# A minibinder for prolyl 4-hydroxylase

The target is the Fe2OG dioxygenase domain of human prolyl 4-hydroxylase subunit alpha-1.

Target sequence: TAEELQVANYGVGGQYEPHFDFARKDEPDAFKELGTGNRIATWLFYMSDVSAGGATVFPEVGASVWPKKGTAVFWYNLFASGEGDYSTRHAACPVLVGNKWVSNKWLHE

Starting binder: GRYLILPKMYDEDTRKYILTIIYEDRGERRIAAAIARRLPDGRFFVLFVFDQDGRTYRPDIII

All structures and changes in binding here come from computation, not experiment.

## The central strands and their flanks

What does Thr14Tyr/Ala33Leu/Phe50Ile/Gly54Ile do to the starting binder, our first parent? Binder Phe50 rests on target Val57 and Gly62 through Ser64, Thr14 meets target Arg89, and Ala33 and Gly54 graze target Trp66.

Prediction: The modelled interaction gets weaker, and no reliable arrangement emerges. Losing the ring or crowding the small positions could be responsible.

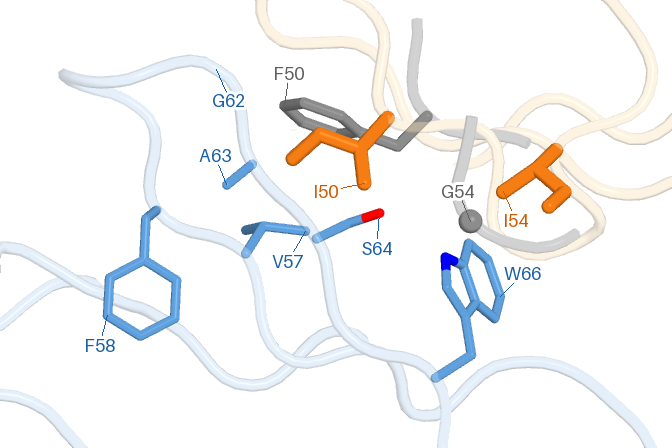
Phe50Ile and Gly54Ile on the parent's pose near target Val57, Ser64 and Trp66, with old side chains gray, new ones orange and target residues blue. Throughout, dashed lines are the polar contacts of just the one model drawn; a bond that most other predictions lack is treated as absent in the text.

How about Asp13Pro/Ile31Trp/Phe50Val/Asp51Glu? Besides Phe50, this replaces Asp13, salt-bridged to target Arg24 and Arg89; Ile31, against target Trp66 and Leu96; and Asp51, whose backbone hydrogen-bonds to that tryptophan.

Prediction: The variant is a poorer predicted binder. Its placement is uncertain, and no single substitution can take the blame.

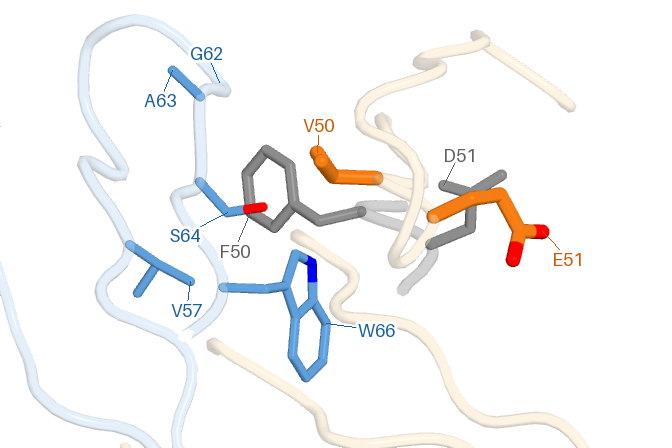
Phe50Val and Asp51Glu near target Val57, Ser64 and Trp66.

Does Ile22Met matter, at a second-strand position that only brushes target Leu96?

Prediction: Modelled binding stays about the same, and the parent is kept. Methionine finds no lasting contact, suggesting a peripheral position.

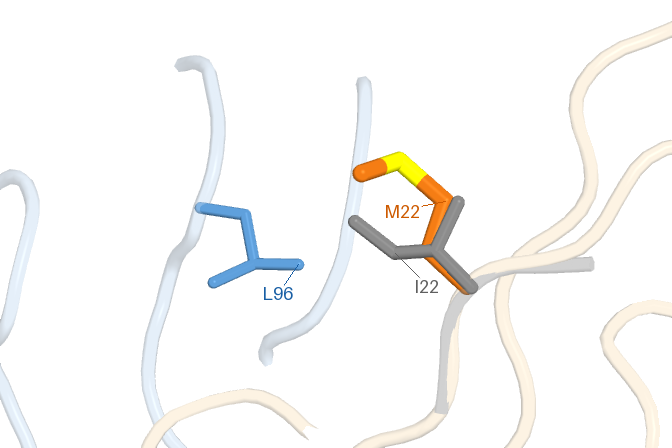
Ile22Met beside target Leu96.

And Asp41Ser, which removes a charge from a loop position with no steady target contact?

Prediction: Expected binding is essentially unchanged, so Asp41 stays. Serine likewise has no partner, probably because the target is too far away.

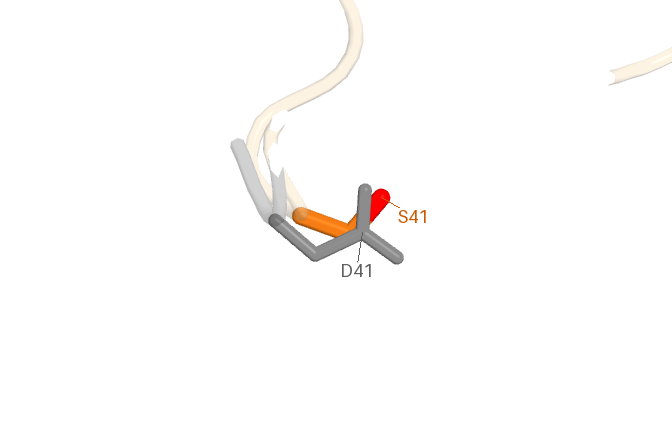
Asp41Ser, with no target residue close enough to draw.

## The first hairpin and its neighbors

What follows from Leu6Val/Met9Gln/Asp13Glu/Arg15Asn? On the binder's first strand, Leu6 covers target Leu96 and Met9 lies against target Gln15 and Cys93. Asp13 supplies its salt bridges, while Arg15 has no steady partner.

Prediction: This variant is predicted to bind more weakly, with no dependable pose. Shortening one hydrophobic side chain and making another polar may erode the strand's packing.

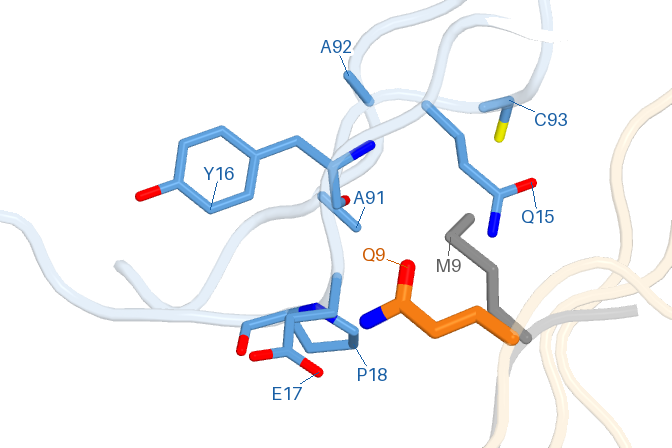
Met9Gln on the parent's pose near target Gln15, Pro18 and Cys93.

What happens with Ile18Phe, where the binder's second strand touches target Val57?

Prediction: The substitution is predicted to weaken binding. The ring's contacts are uncertain, but it may be too bulky for a space that suits isoleucine.

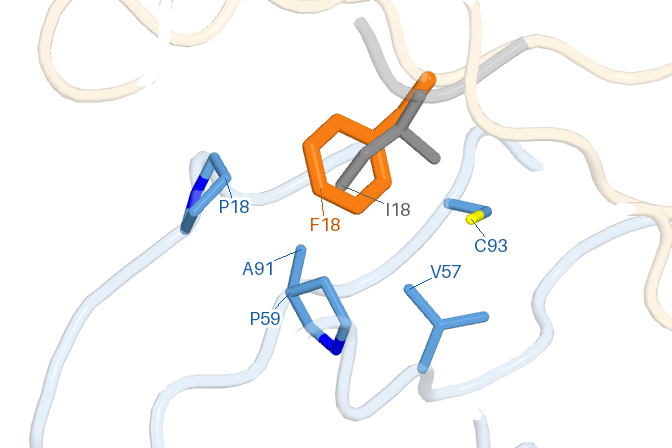
Ile18Phe among target Val57, Pro59 and Cys93.

How does Thr14Arg fare, given that this loop threonine leans on target Arg89?

Prediction: The modelled interaction gets weaker, and the binder cannot be placed with confidence. Repulsion between the two arginines is a plausible cause.

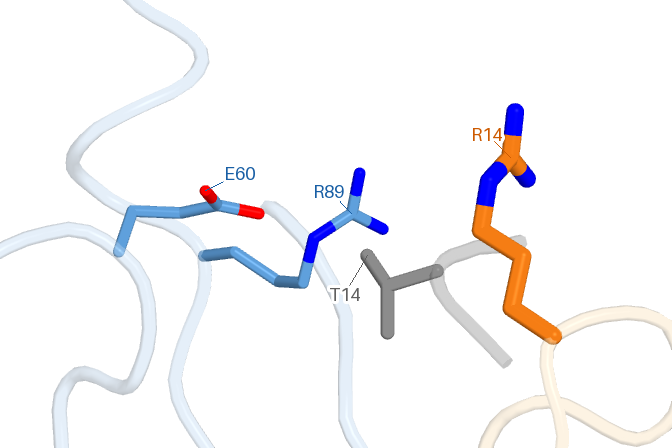
Thr14Arg on the parent's pose near target Glu60 and Arg89.

What of Asp11Asn/Ile22Val/Asp51Thr/Gly54Ser? Binder Asp11 touches target Pro18 and pairs with target Arg89, Asp51 makes its backbone bond to target Trp66, and the other two make marginal contact.

Prediction: It is a poorer predicted binder, without a clear pose. Asparagine gives up a charge and adds no hydrophobic surface, which may contribute, though its effect is not isolated.

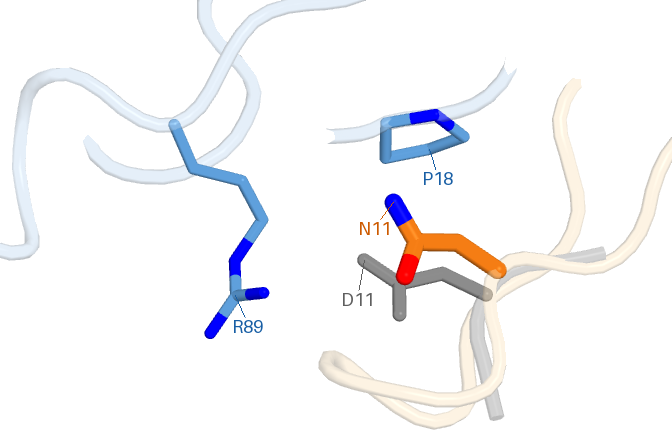
Asp11Asn on the parent's pose beside target Pro18 and Arg89.

Where does Ala32Val/Phe48Leu/Gln52Met/Gly54Asn lead? Binder Phe48 sits on target Gly62, and Gln52 on target Trp66, which Ala32 and Gly54 only skim.

Prediction: The set is predicted to weaken binding, and its geometry is unresolved. Three substitutions border the target's tryptophan, so disturbed packing there is one possibility.

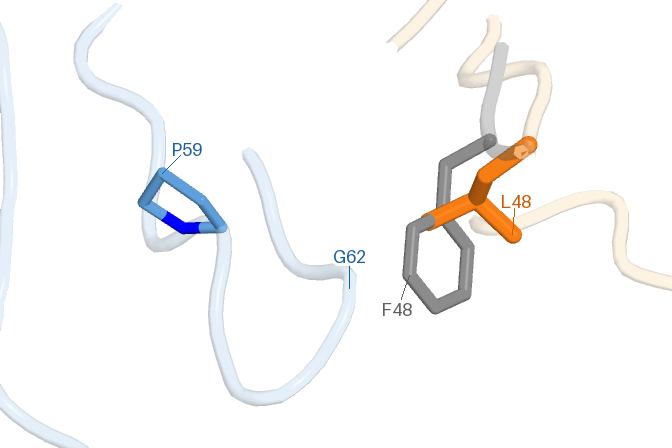
Phe48Leu on the parent's pose near target Pro59 and Gly62.

What does Asp11Val do alone, replacing the aspartate that touches target Pro18 and forms a salt bridge with target Arg89?

Prediction: The variant is predicted to bind more tightly and becomes the parent. Valine nestles against target Pro18, Pro59 and Arg89, suggesting that the proline rings favor a nonpolar neighbor. Binder Glu12 and Lys16 gain salt bridges to target Arg24 and Glu60, respectively, while Asp13 and Thr14 let go of target Arg89.

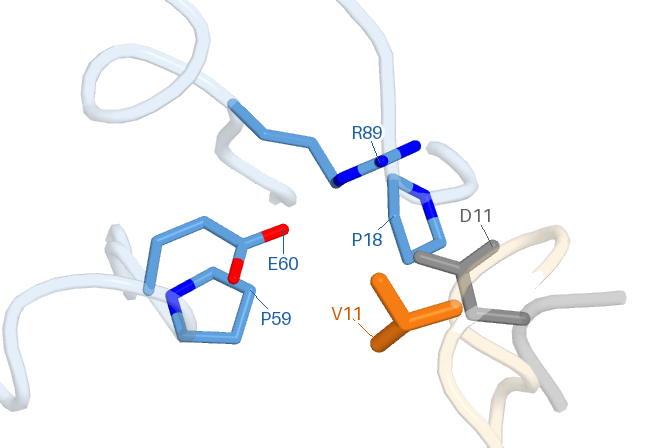
Asp11Val among target Pro18, Pro59 and Arg89.

## The face of the sheet

What is the effect of Phe50Gln, where the binder's fourth strand lays a ring across target Val57, Gly62, Ala63 and Ser64?

Prediction: The modelled interaction gets much weaker, leaving no trustworthy pose. A flexible, polar amide probably cannot replace the ring's broad, flat surface.

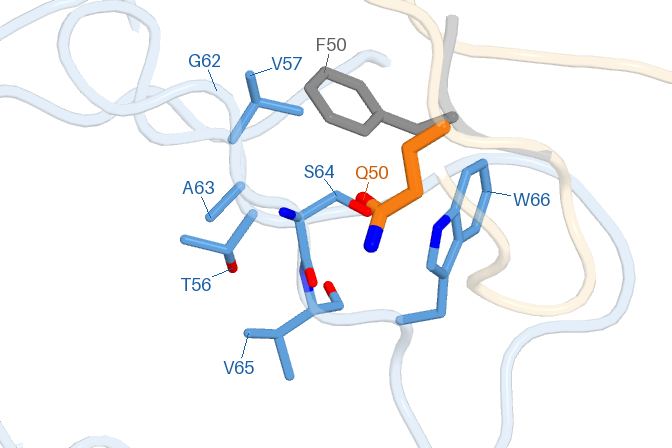
Phe50Gln on the parent's pose near target Val57, Gly62, Ala63 and Ser64.

Does anything change with Pro7Ser, at a first-strand position lacking steady target contact?

Prediction: This is a far better predicted binder, and the new parent. Serine only grazes target Pro94, but binder Ala33 now meets target Trp66, and Gln52 reaches target Ala52 and the Ser51 backbone. The bridge from binder Lys16 and the contact of Phe50 with target Val57 are lost. Proline lacks a backbone NH and fits strands poorly, so replacing it may let the sheet settle.

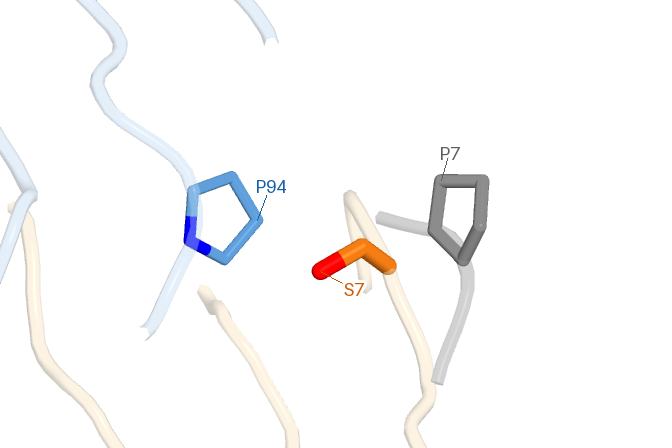
Pro7Ser beside target Pro94.

With Ser7 in place, what does Val11Asp do, removing the valine that touches target Pro18, Pro59 and Arg89?

Prediction: The reversal is predicted to weaken binding. Binder Asp11 and Asp13 both form salt bridges, but position 11 loses target Pro59, and binder Leu6, Ala33 and Ile35 each lose a contact. The charge pairs apparently do not repay the lost packing.

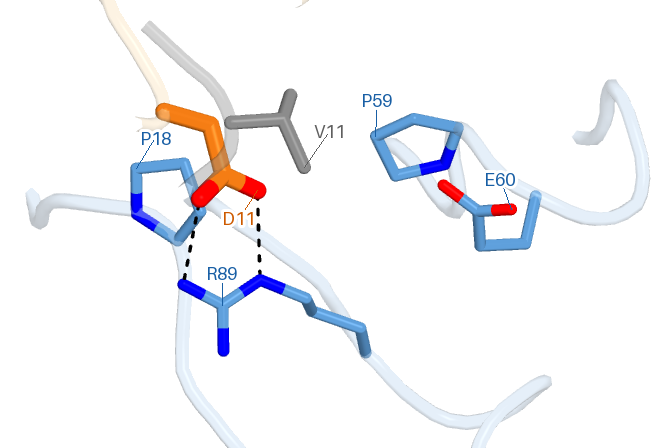
Val11Asp among target Pro18, Pro59 and Arg89.

What about Lys16Gln, at a second-strand lysine that just reaches target Pro59?

Prediction: The variant is predicted to bind more weakly. Glutamine touches that proline just as lightly, so local contacts explain little. Binder Val11 loses target Pro59 and Ala33 loses target Trp66, which may outweigh a regained bridge from Asp13 to target Arg89.

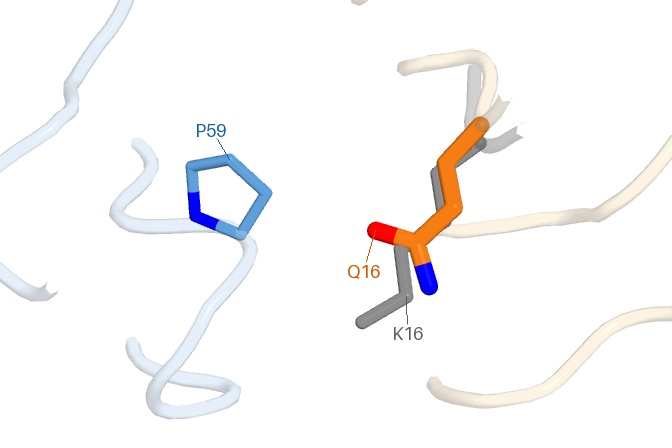
Lys16Gln beside target Pro59.

Can the target tell isomers apart in Ile18Leu? The isoleucine now contacts target Val57 and Pro59.

Prediction: Leucine makes a far poorer predicted binder. It keeps target Val57 but trades Pro59 for Cys93, which binder Met9 loses, while binder Ala33 and Ile35 also shed contacts. Together with Ile18Phe, this suggests that shape matters here beyond hydrophobicity.

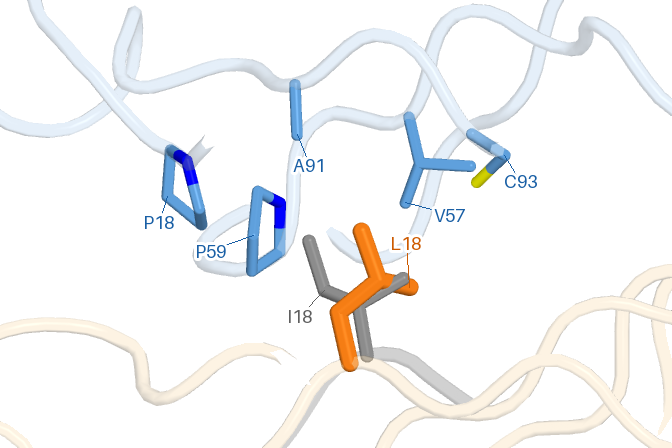
Ile18Leu among target Val57, Pro59 and Cys93.

## Around target Arg89 and Trp66

How does Leu4Arg/Tyr10Phe/Val11Asp/Thr20Asp compare? Binder Val11 sits against target Pro18, Pro59 and Arg89, and Leu4 has no steady contact. Tyr10 skims target Pro18, and Thr20 skims target Cys93, Pro94 and Leu96.

Prediction: The modelled interaction gets much weaker, with no settled arrangement. Besides the loss of valine, a charge at position 20 may be costly beside that nonpolar patch.

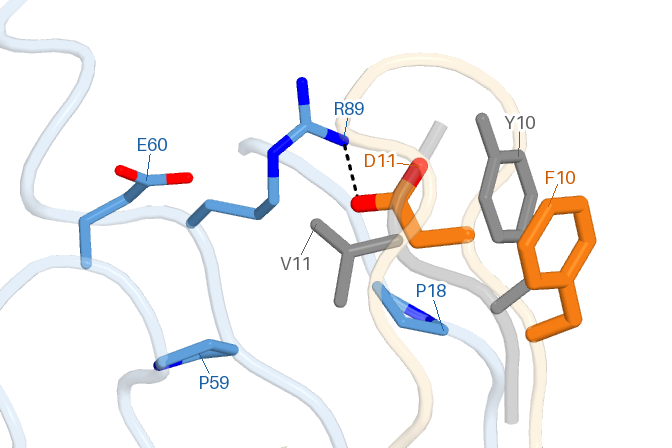
Val11Asp and Tyr10Phe near target Pro18, Pro59 and Arg89.

And Val11Asp/Asp13Tyr/Phe48Asn/Asp51Glu? The same valine goes, along with Asp13, currently without a steady partner; Phe48, on target Gly62; and Asp51, backbone-bonded to target Trp66.

Prediction: The combination is predicted to strengthen binding and becomes the parent. Tyr13 lies against target Phe20, Tyr86 and Arg89, and Asp11 pairs with that arginine, while Asn48 and Glu51 hardly reach the target. Binder Lys16 gains a hydrogen bond to the backbone of target Pro59. Since Val11Asp alone is unfavorable, the new aromatic packing may compensate, but no variant isolates it.

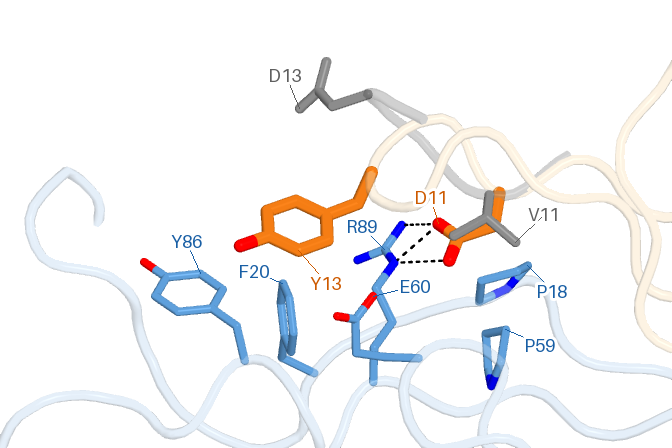
Val11Asp and Asp13Tyr near target Pro18, Phe20, Tyr86 and Arg89.

What comes of Met9Phe/Asp11Trp/Ala32Phe/Phe50Asn? Binder Met9 touches target Gln15 and Cys93, Asp11 pairs with target Arg89, Ala32 brushes target Trp66, and Phe50 covers target Gly62 through Ser64.

Prediction: This variant is predicted to bind far more weakly and cannot be reliably positioned. A polar residue at 50 echoes Phe50Gln, and three new aromatic side chains may add crowding.

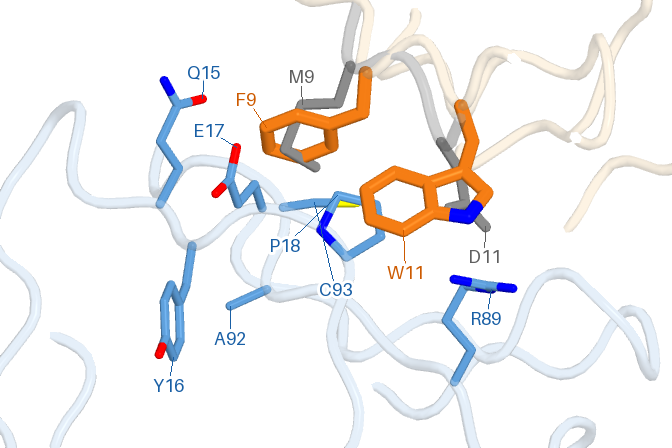
Met9Phe and Asp11Trp near target Gln15, Pro18, Arg89 and Cys93.

What does Ala33Ser do, adding a hydroxyl where the binder's third strand meets target Trp66?

Prediction: The modelled interaction gets weaker. Serine keeps that contact and hydrogen-bonds to target Ser64, but binder Met9 shifts from target Gln15 and Cys93 to Glu17. The new bond may not repay that shift and the cost of stripping water from the hydroxyl.

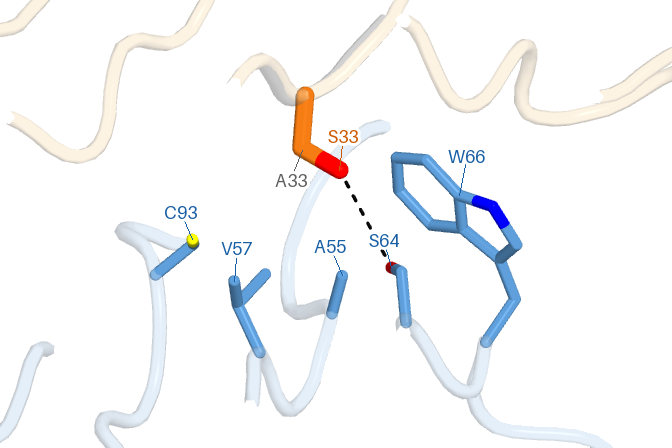
Ala33Ser near target Ser64 and Trp66.

## The whole interface

The best design, a far better predicted binder than the start, carries Pro7Ser/Asp13Tyr/Phe48Asn/Asp51Glu, with position 11 back at aspartate.

Final binder: GRYLILSKMYDEYTRKYILTIIYEDRGERRIAAAIARRLPDGRFFVLNVFEQDGRTYRPDIII

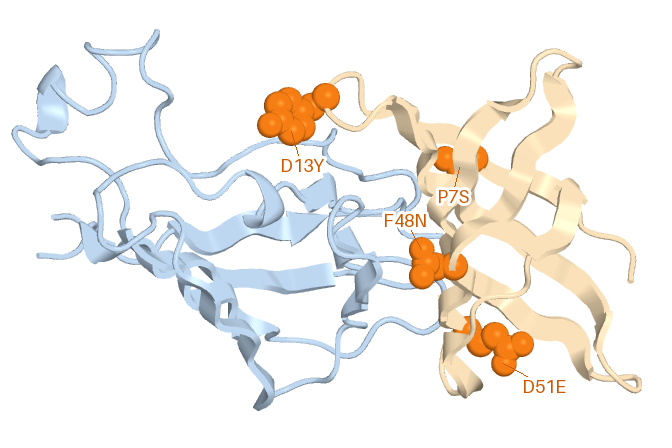
The final complex, target pale blue and binder pale orange, with side chains that differ from the start as orange spheres.

The predictions favor a sheet with closely fitted nonpolar side chains: Ile18 on target Val57 and Pro59, aromatic Phe50 across target Gly62 through Ser64, and small Ala33 against target Trp66. They prefer serine to proline at binder position 7, and lysine to glutamine at 16. Binder Leu6, Met9, Ile35 and Gln52 extend the interface, though none is tested alone.

Near target Arg89, the predictions favor valine at 11 as a single change, or aspartate within the combination that puts Tyr13 against target Phe20 and Tyr86. They argue against a polar side chain at 50 or 33, leucine or phenylalanine at 18, and arginine at 14, and against buying a salt bridge or hydrogen bond at the expense of packing.